User: The target is a DUF1963 domain-containing protein from Actinomycetes. Where does the starting minibinder sit on it?

Target: MTTPSKPVDIAAVFPELAAYARTTVRLHPRPGAVGVHDSSVGGPLLWPADEPWPVCEGFRMDSGHEGQPWHREPVALVAAAQLYQRDVPELPFFPDADVLQLLWCPIPHATFYPEVSVRWRLAEEVDHPLSDIPAPSPGSQEDFLLRPCTVSPERVVEYPHPEDLPEQLRERLYAWGRTGRWSYFYHLSVAPGTKVGGWIRFAQDPLWQRCYQGHLTDHLLTIATSESEGGSHQTWDPVEEPERRPGAVTGLRVGDAGSLFVAICHECWGRPVLSWSDG

Starting binder: MKKFTITMKMKLESGEVLEKEVELEAKGKLSMKDLKKVSKAIQKFIFKGLGKEPVEVIIKTNSPALFYIAAELVEKWNYIFEENAIVEVTLNN

Backbone model:
């Protein structure tokens, strides 16, 4: 999958923008057959047969009251992503890990978007892979159940959301966009869709997150409801799929065609992750 | 028909006070659609304090479900509030 060349080299027009360039890895998910040895979204995870499959314990304080949005009994997590270092070396792997696995509870909690869980493992240490993955529990939210998708990692240079830029540069970019065909934000800035690292394509004003200890977190990955949005399809849709339909390629639905952002804290022991959505 | 309310108040270090109230009606309990709508409203309200140094956040509701939602959201976004902020979530049946 290949991102088209941009119609304008925006960093040539605004040289100070070069200081904000980041590389992102676009994953380009597509429904397809994937196995435990593949990088995937919504596919099976390479899991040791003798390791318990993770569960969400639910809300342990029993209220007995109607209206609880959570579940009381443990619920098996569902697989959301598996990314091998050989496919996405840009991920911040531990020295003794070469695969990242993302899971979440398929039942809505207080935020009403998936609360993520991460596993880092060394694939060669999985001697006897689990063959019988638990089915999603009754009551699972369909919007949180992904279909198996292949990934096609592509490195793309991108620039931040306009509100992540200094005011003077942002205002000049807005003024530039009003006199021409292209909008900085929609067409030239942050890559849309499911991706690793780089900048976050916020639907609203940027909302960078801190961990429980107050440390600023770093963008780990985004899983999107749609791989393109608004006018972004004009400059971001892969050349191989110029008529890609809007919609939930992976099956994820959060907010109003929003995305699930996942961030990682590099400062806390164990590098905890968190998720949110602005859409 | 039963009326459910949630009120939210935030005092900023500047002295500015932000307030929001949501009322809903339902037979017996709030629907999942209603809970999702109020969760979004609570999160939007909390984010109004981002970068503005909230020193007091008070949330009151007569709904046990909204109480648990509010308590969890306040905990998740605790970094938005000043270190010594007064943060109270209260269930009033």
């Amino acid at each position: 999958m290949t991102t088209p060349s941009k119609p304008v080299d925006i960093a040539a027009v605004f040289p100070e923008l070069a200081a904000y360039a980041r590389t992102t890895v676009r994953l380009h998910p597509r429904p397809g057959a994937v196995g435990v040895h593949d990088s995937s979204v919504g596919g099976p995870l390479l899991w040791p047969a003798d390791e318990p499959w993770p569960v969400c314990e639910g809300f342990r304080m029993d209220s007995g009251h109607e209206g609880q949005p959570w579940h009381r009994e443990p619920v098996a997590l569902v697989a959301a992503a598996q990314l091998y270092q050989r496919d996405v070396p840009e991920l911040p792997f531990f020295p003794d890990a070469d695969v990242l696995q993302l899971l979440w509870c398929p039942i809505p909690h207080a935020t009403f978007y998936p609360e993520v869980s991460v596993r880092w493992r060394l694939a060669e240490e999985v001697d006897h892979p689990l063959s019988d993955i638990p089915a999603p529990s009754p009551g699972s939210q369909e919007d949180f159940l992904l279909r198996p998708c292949t990934v096609s990692p592509e490195r793309v240079v991108e620039y931040p959301h306009p509100e992540d830029l200094p005011e003077q540069l942002r205002e000049r970019l807005y003024a530039w966009g009003r006199t021409g065909r292209w909008s900085y934000f929609y067409h030239l800035s942050v890559a849309p869709g499911t991706k690793v690292g780089g900048w976050i394509r916020f639907a609203q004003d940027p909302l960078w997150q801190r961990c429980y200890q107050g440390h600023l977190t770093d963008h780990l990955l985004t899983i999107a409801t749609s791989e393109s949005e608004g006018g972004s399809h004009q400059t971001w849709d892969p050349v191989e799929e110029p008529e890609r339909r809007p919609g939930a390629v992976t099956g994820l639905r959060v907010g109003d065609a929003g995305s699930l952002f996942v961030a990682i804290c590099h400062e806390c022991w164990g590098r905890p992750v968190l998720s949110w959505s602005d859409g | 028909m039963k009326k459910f309310t949630i009120t939210m108040k935030m005092k900023l270090e500047s002295g500015e006070v932000l307030e929001k109230e949501v009322e809903l009606e339902a037979k017996g309990k709030l629907s999942m659609k209603d809970l999702k709508k109020v969760s979004k409203a609570i999160q939007k309200f909390i984010f109004k304090g981002l970068g503005k140094e909230p020193v007091e956040v008070i949330i009151k509701t007569n709904s046990p479900a909204l109480f648990y939602i509010a308590a969890e959201l306040v905990e998740k976004w605790n970094y938005i509030f000043e270190e010594n902020a007064i943060v109270e979530v209260t269930l009033n049946n």

Model: On a site made mostly of loops. Two binder helices meet target Ala110, Thr111 and Phe112, with further contacts around Trp70 and from Leu207 to Arg210. All structures and outcomes here are computed, and none has been tested experimentally.

User: The first candidate carries the binder mutations S39L+Y79W. Ser39 hydrogen-bonds to the target's Ala110 backbone and touches Phe112, while Tyr79 meets target Gln209 and Arg210. Is it predicted to strengthen or weaken binding?

Model: To weaken it greatly. No reliable pose emerges, so contacts cannot explain why, though leucine would forfeit serine's hydrogen bond. The starting binder remains the parent sequence.

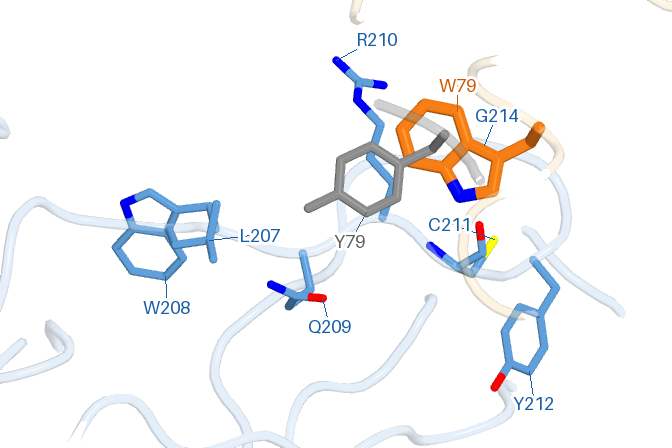
Y79W near target Leu207 to Tyr212, with the old side chain gray, the new one orange and target residues blue. Only one of the repeated predictions is pictured each time, with dashes for its possible hydrogen bonds; only those that persist from model to model count as bonds in the text.

User: In Q43D+F47M, Gln43 starts out bonded to the target's Thr111 backbone, and Phe47 against target Leu207. Does the pair disrupt association?

Model: Yes, predicted association is severely disrupted. Met47 still meets Leu207, but Asp43 only grazes target Tyr113. Aspartate is shorter and lacks glutamine's hydrogen-bond donor, which may contribute.

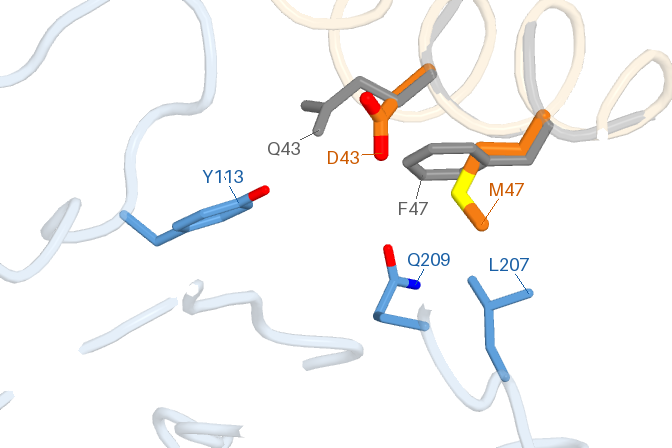
Q43D+F47M near target Tyr113, Leu207 and Gln209, with the old binder laid onto the new pose.

User: Binder Tyr68 rests on target Phe59 and Trp70, while Glu75 has no lasting contact. Tell me whether Y68Q+E75Y gains or loses affinity.

Model: Neither; predicted affinity is about unchanged, and the parent sequence stays. Binder Gln68 touches target Gly67 and bonds to the backbone of the target's own Gln68, while Tyr75 skims target Tyr212. The new contacts may offset the lost aromatic packing.

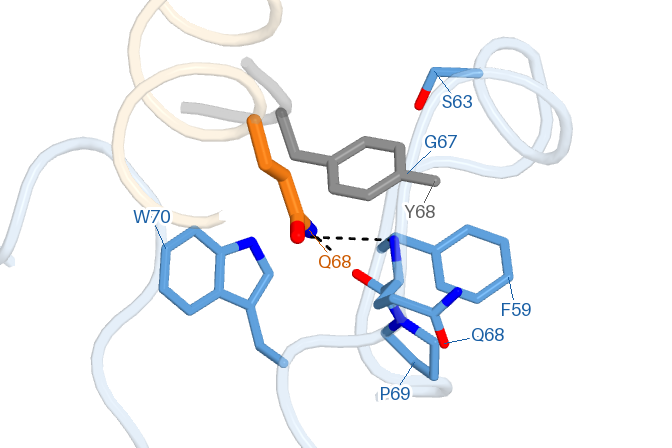
Y68Q near target Phe59, Gly67, Gln68 and Trp70.

User: F47T+L73A replaces Phe47, on target Leu207, and Leu73, on target Ala110 and Thr111. Does it favour binding or disfavour it?

Model: It strongly disfavours modelled binding. Thr47 still reaches Leu207, but Ala73 loses contact, and binder Lys76 loses target Thr111 and its salt bridge to Glu115. Shrinking two hydrophobic side chains probably leaves the interface underfilled.

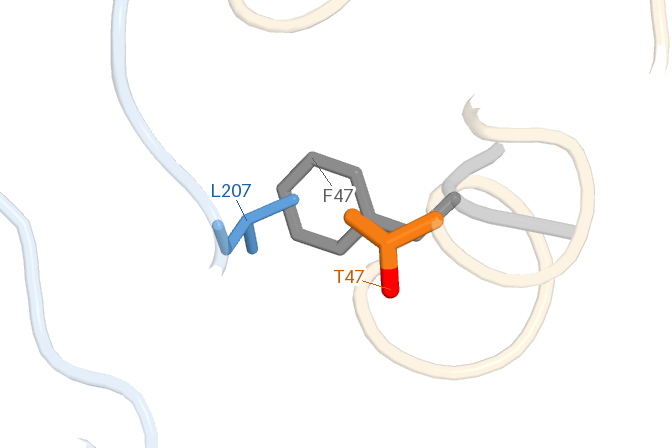
F47T beside target Leu207.

User: Binder Trp77 lies against target Gln209, while Glu75 is free of the target. Is E75M+W77S predicted to strengthen or weaken binding?

Model: To weaken it. Neither new residue holds a contact, and binder Lys76 slips off target Thr111. The large ring may have supported neighbouring packing.

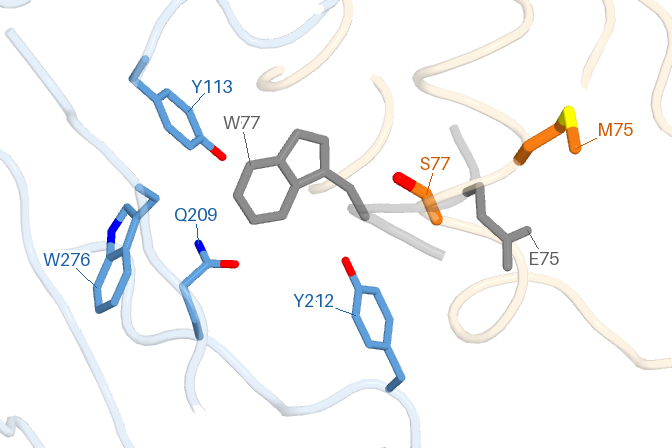
E75M+W77S near target Tyr113, Gln209, Tyr212 and Trp276.

User: Binder Met32 touches target Phe112, and Leu50 just brushes target Leu207. Does M32Y+L50Q disrupt association?

Model: No, association is predicted to improve, and this becomes the parent sequence. Tyr32 sits against target Pro108 and Phe112 and hydrogen-bonds to Gln141. Gln50, in a binder loop, bonds to the target's Trp208 backbone and touches Arg210. Both add polar anchoring as well as packing, so either could be responsible.

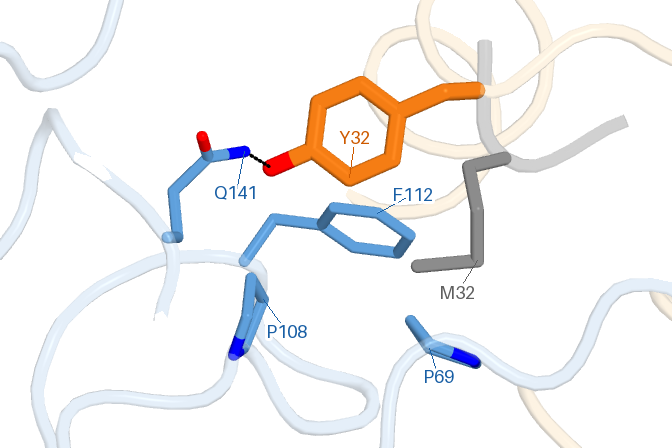
M32Y near target Pro108, Phe112 and Gln141.

User: Binder Leu35 contacts target Gly67 and Phe112, and Ile69 contacts target Trp70 and Phe112. Tell me whether L35M+I69K gains or loses affinity.

Model: It loses much of its predicted affinity, and the binder cannot be placed with confidence. Burying lysine's charge among aromatic rings is a plausible cause.

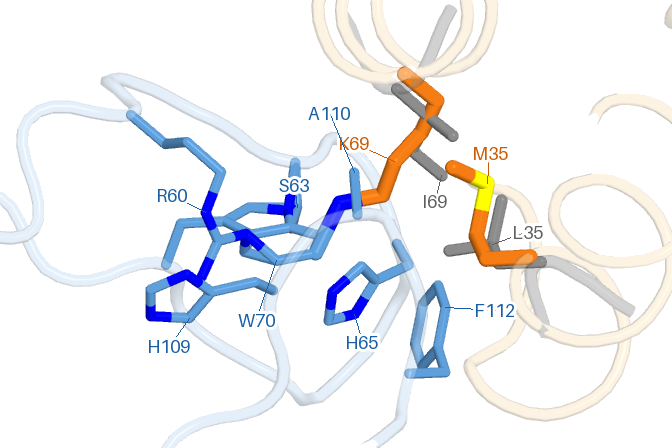
L35M+I69K near target His65, Trp70 and Phe112.

User: L35H+Q43W+I69W changes those same two residues plus Gln43, which here bonds to target Thr111 and Tyr113. Does it favour binding or disfavour it?

Model: It heavily disfavours predicted binding. There is no dependable pose to inspect, but the bulky rings may crowd a surface that smaller side chains fit.

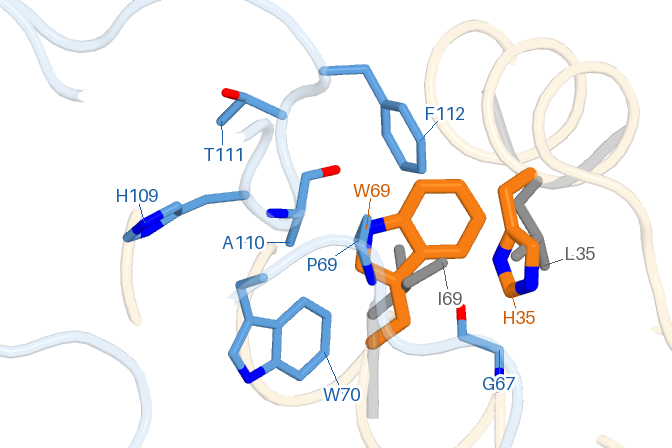
L35H+I69W near target Trp70 and Phe112, with the candidate laid onto the parent's pose.

User: Binder Lys29 grazes target Glu66, and Lys36 leans on target Phe112. Is K29R+K36P predicted to strengthen or weaken binding?

Model: Neither; predicted binding stays about the same, so the pair is not kept. Arg29 forms a salt bridge with Glu66 and touches target His65, while Pro36 retains Phe112. Binder Tyr32 loses target Pro108, perhaps cancelling the gains.

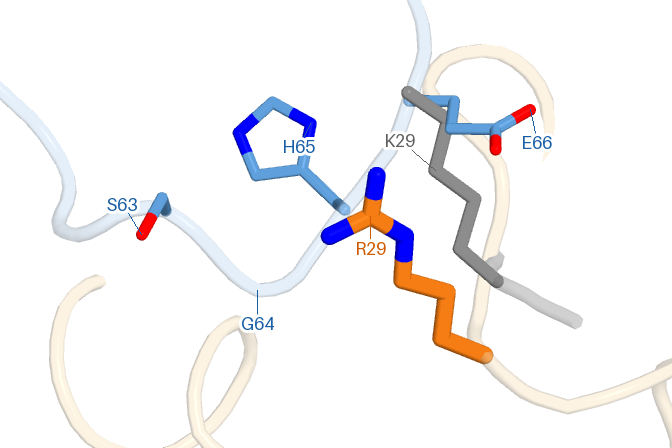
K29R near target His65 and Glu66.

User: Binder Lys40 bonds to the target's Gly279 backbone, Phe47 covers target Leu207 and Gln209, and Lys76 holds target Thr111 and Glu115. Does K40H+F47L+K76P disrupt association?

Model: Yes, modelled association is disrupted. His40 bonds to the Thr111 backbone instead, Leu47 keeps only Leu207, and Pro76 meets target Tyr212. The lost salt bridge and a proline within a helix are likely costs.

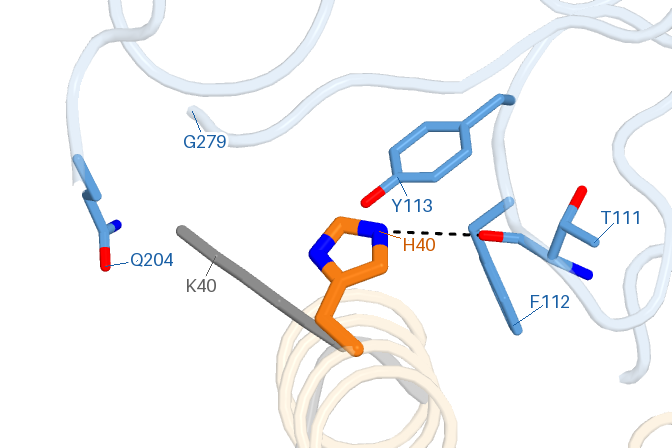
K40H near target Thr111, Tyr113 and Gly279.

User: K40E+K76G+Y79L replaces the same lysines plus Tyr79, which bonds to the target's Arg210 backbone and lies along Cys211 and Tyr212. Tell me whether it gains or loses affinity.

Model: It is expected to lose affinity. The pose shifts: Glu40 hardly reaches target Gly255, Gly76 has no stable partner, and Leu79 keeps only Tyr212. Removing several polar anchors together probably loosens the fit.

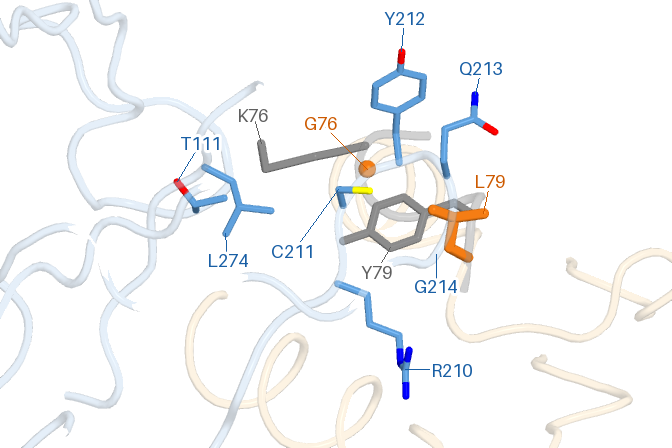
K76G+Y79L near target Thr111, Arg210, Cys211 and Tyr212.

User: Binder Ser39 bonds to the target's Ala110 backbone, and Phe47 rests on target Leu207 and Gln209. Does S39V+F47N favour binding or disfavour it?

Model: It sharply disfavours computed binding. Val39 touches target Thr111 and Phe112 without that bond, Asn47 keeps only Leu207, and binder Gln43 leaves Thr111. Serine's small hydroxyl may seat the helix on this loop, though its effect is not isolated.

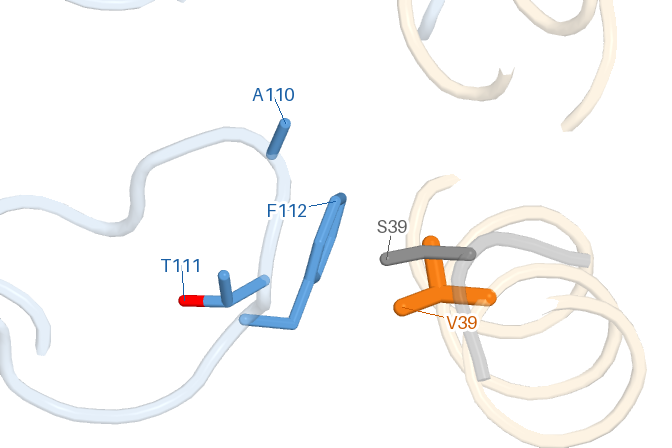
S39V beside target Ala110, Thr111 and Phe112.

User: Binder Lys36 touches target Phe112, Tyr68 now meets target Met61 and Trp70, and Trp77 skims target Tyr113, Gln209 and Ser275. Is K36E+Y68N+W77F predicted to strengthen or weaken binding?

Model: To strengthen it, making this the parent sequence. Glu36 keeps Phe112 and bonds to the target's Gly255 backbone, Phe77 settles on target Thr111, and Asn68 only brushes target Ser63, His65, Glu66 and Trp70. A carboxylate accepting a backbone hydrogen bond and a better-fitting ring may outweigh the lighter contact at position 68.

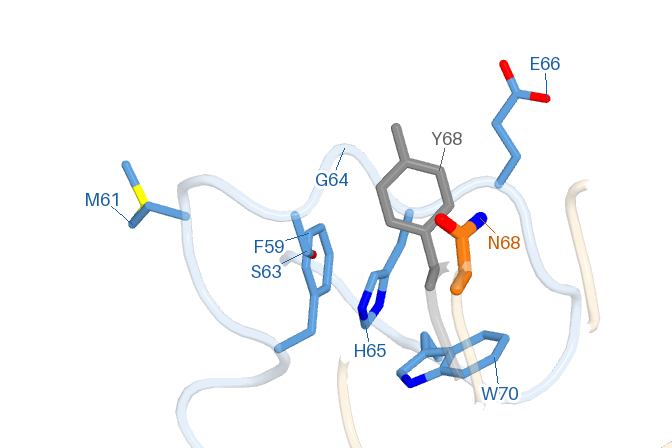
Y68N near target Met61, Ser63, His65, Glu66 and Trp70.

User: Binder Tyr32 engages target Pro108, Phe112 and Gln141, and Glu36 engages target Phe112 and Gly255. Does reverting them with Y32M+E36K disrupt association?

Model: Yes, predicted association suffers. Both restored residues touch only Phe112. This suggests the hydrogen bonds or tyrosine's broader packing matter, without separating the two positions.

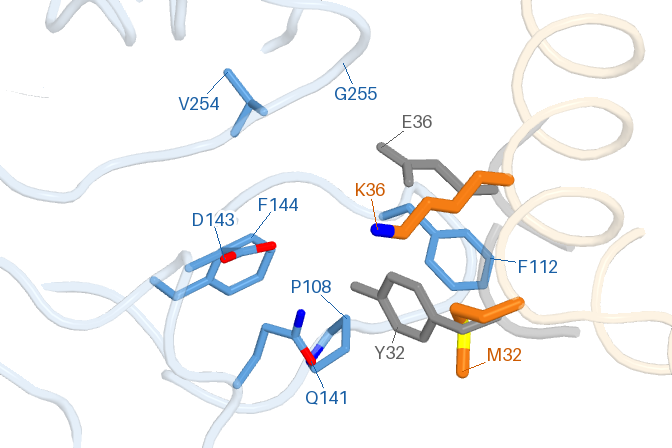
Y32M+E36K near target Pro108, Phe112, Gln141 and Gly255.

User: Y32M+E36K+Q50M also replaces Gln50, which bonds to the target backbone at Trp208 and Arg210. Tell me whether it gains or loses affinity.

Model: It loses predicted affinity against the parent sequence. Met32 and Lys36 again keep only target Phe112, which binder Ile69 now leaves. Met50 touches target Gln209 but cannot reproduce the amide's bonds. Whether that adds to the cost is unclear.

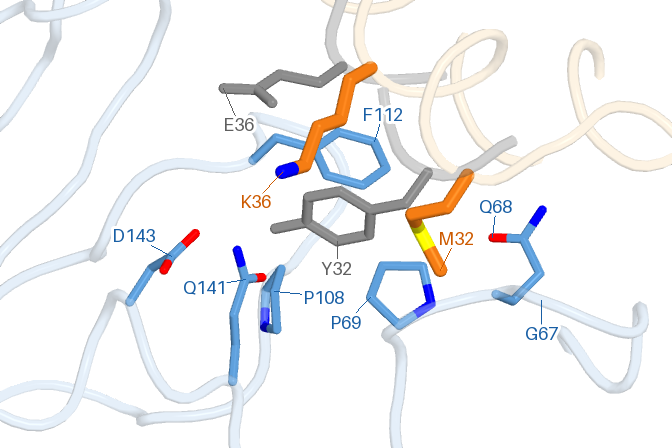
Y32M+E36K near target Pro69, Pro108, Phe112 and Gln141.

User: Y32M+E36K+E75D pairs those reversions with a mutation at Glu75, which has no regular target partner. Does it favour binding or disfavour it?

Model: It disfavours modelled binding. Asp75 finds no partner either, so the contacts lost again at binder positions 32 and 36 are the likelier cause.

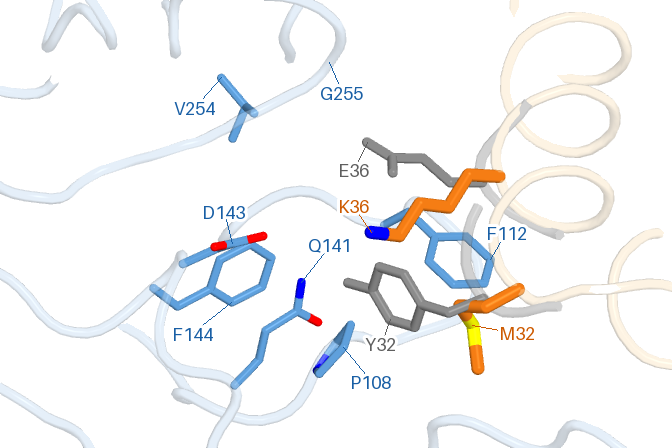
Y32M+E36K near target Phe112, Gln141, Phe144 and Gly255.

User: Binder Gln43, Gln50 and Tyr79 all bond to the target backbone, the first at Thr111 and the others around Arg210. Is Q43E+Q50A+Y79Q predicted to strengthen or weaken binding?

Model: To weaken it greatly. In a shifted pose, Glu43 bonds to target Tyr113, Ala50 scarcely reaches Arg210, Gln79 keeps only target Tyr212, and binder Phe47 leaves target Leu207. The lost backbone bonds probably held the binder in register.

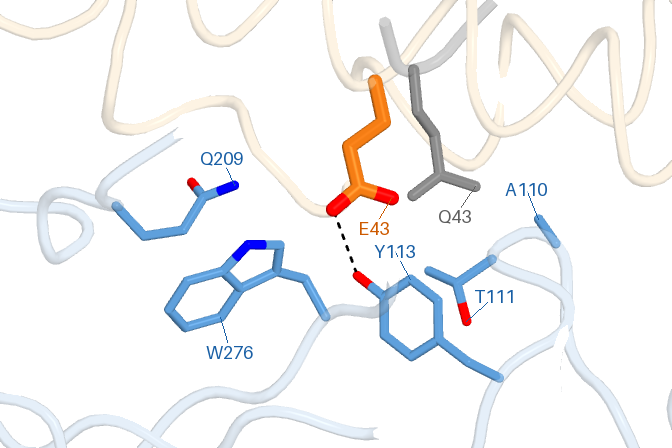
Q43E near target Thr111, Tyr113 and Gln209.

User: Which design comes out best, and what does this target want from a binder?

Model: The best predicted binder carries M32Y+K36E+L50Q+Y68N+W77F, and its interface is modelled with confidence.

Final binder: MKKFTITMKMKLESGEVLEKEVELEAKGKLSYKDLEKVSKAIQKFIFKGQGKEPVEVIIKTNSPALFNIAAELVEKFNYIFEENAIVEVTLNN

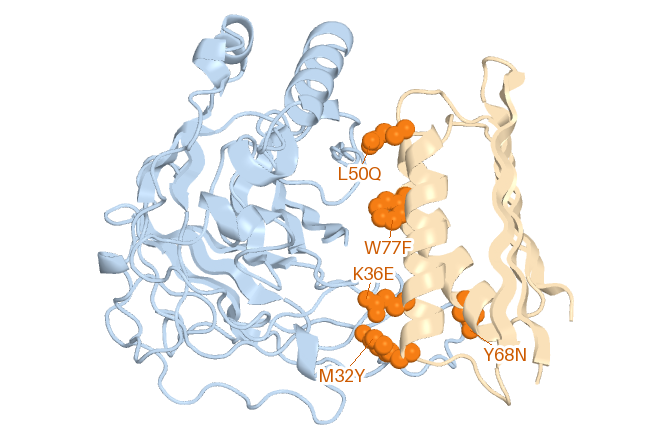
The final complex, with the target pale blue, the binder pale orange and side chains that differ from the start as orange spheres.

The predictions favour a snug hydrophobic centre: binder Leu35 and Ile69 on target Phe112, Leu73 and Phe77 on target Thr111, and Phe47 on target Leu207. Around it they favour side chains that hydrogen-bond to the target's loop backbone, namely Glu36, Ser39, Lys40, Gln43, Gln50 and Tyr79. Binder Tyr32 adds a ring and a bond to target Gln141, while Lys76 pairs with target Glu115.

Binder positions 29, 68 and 75 appear more tolerant. The predictions argue against charge or bulk at 69, hydrophobic replacements at 39, acids at 43, smaller residues at 47 and 73, and losing the ring at 77 or the lysine at 76. Because every candidate combines mutations, these preferences for single positions remain inferences.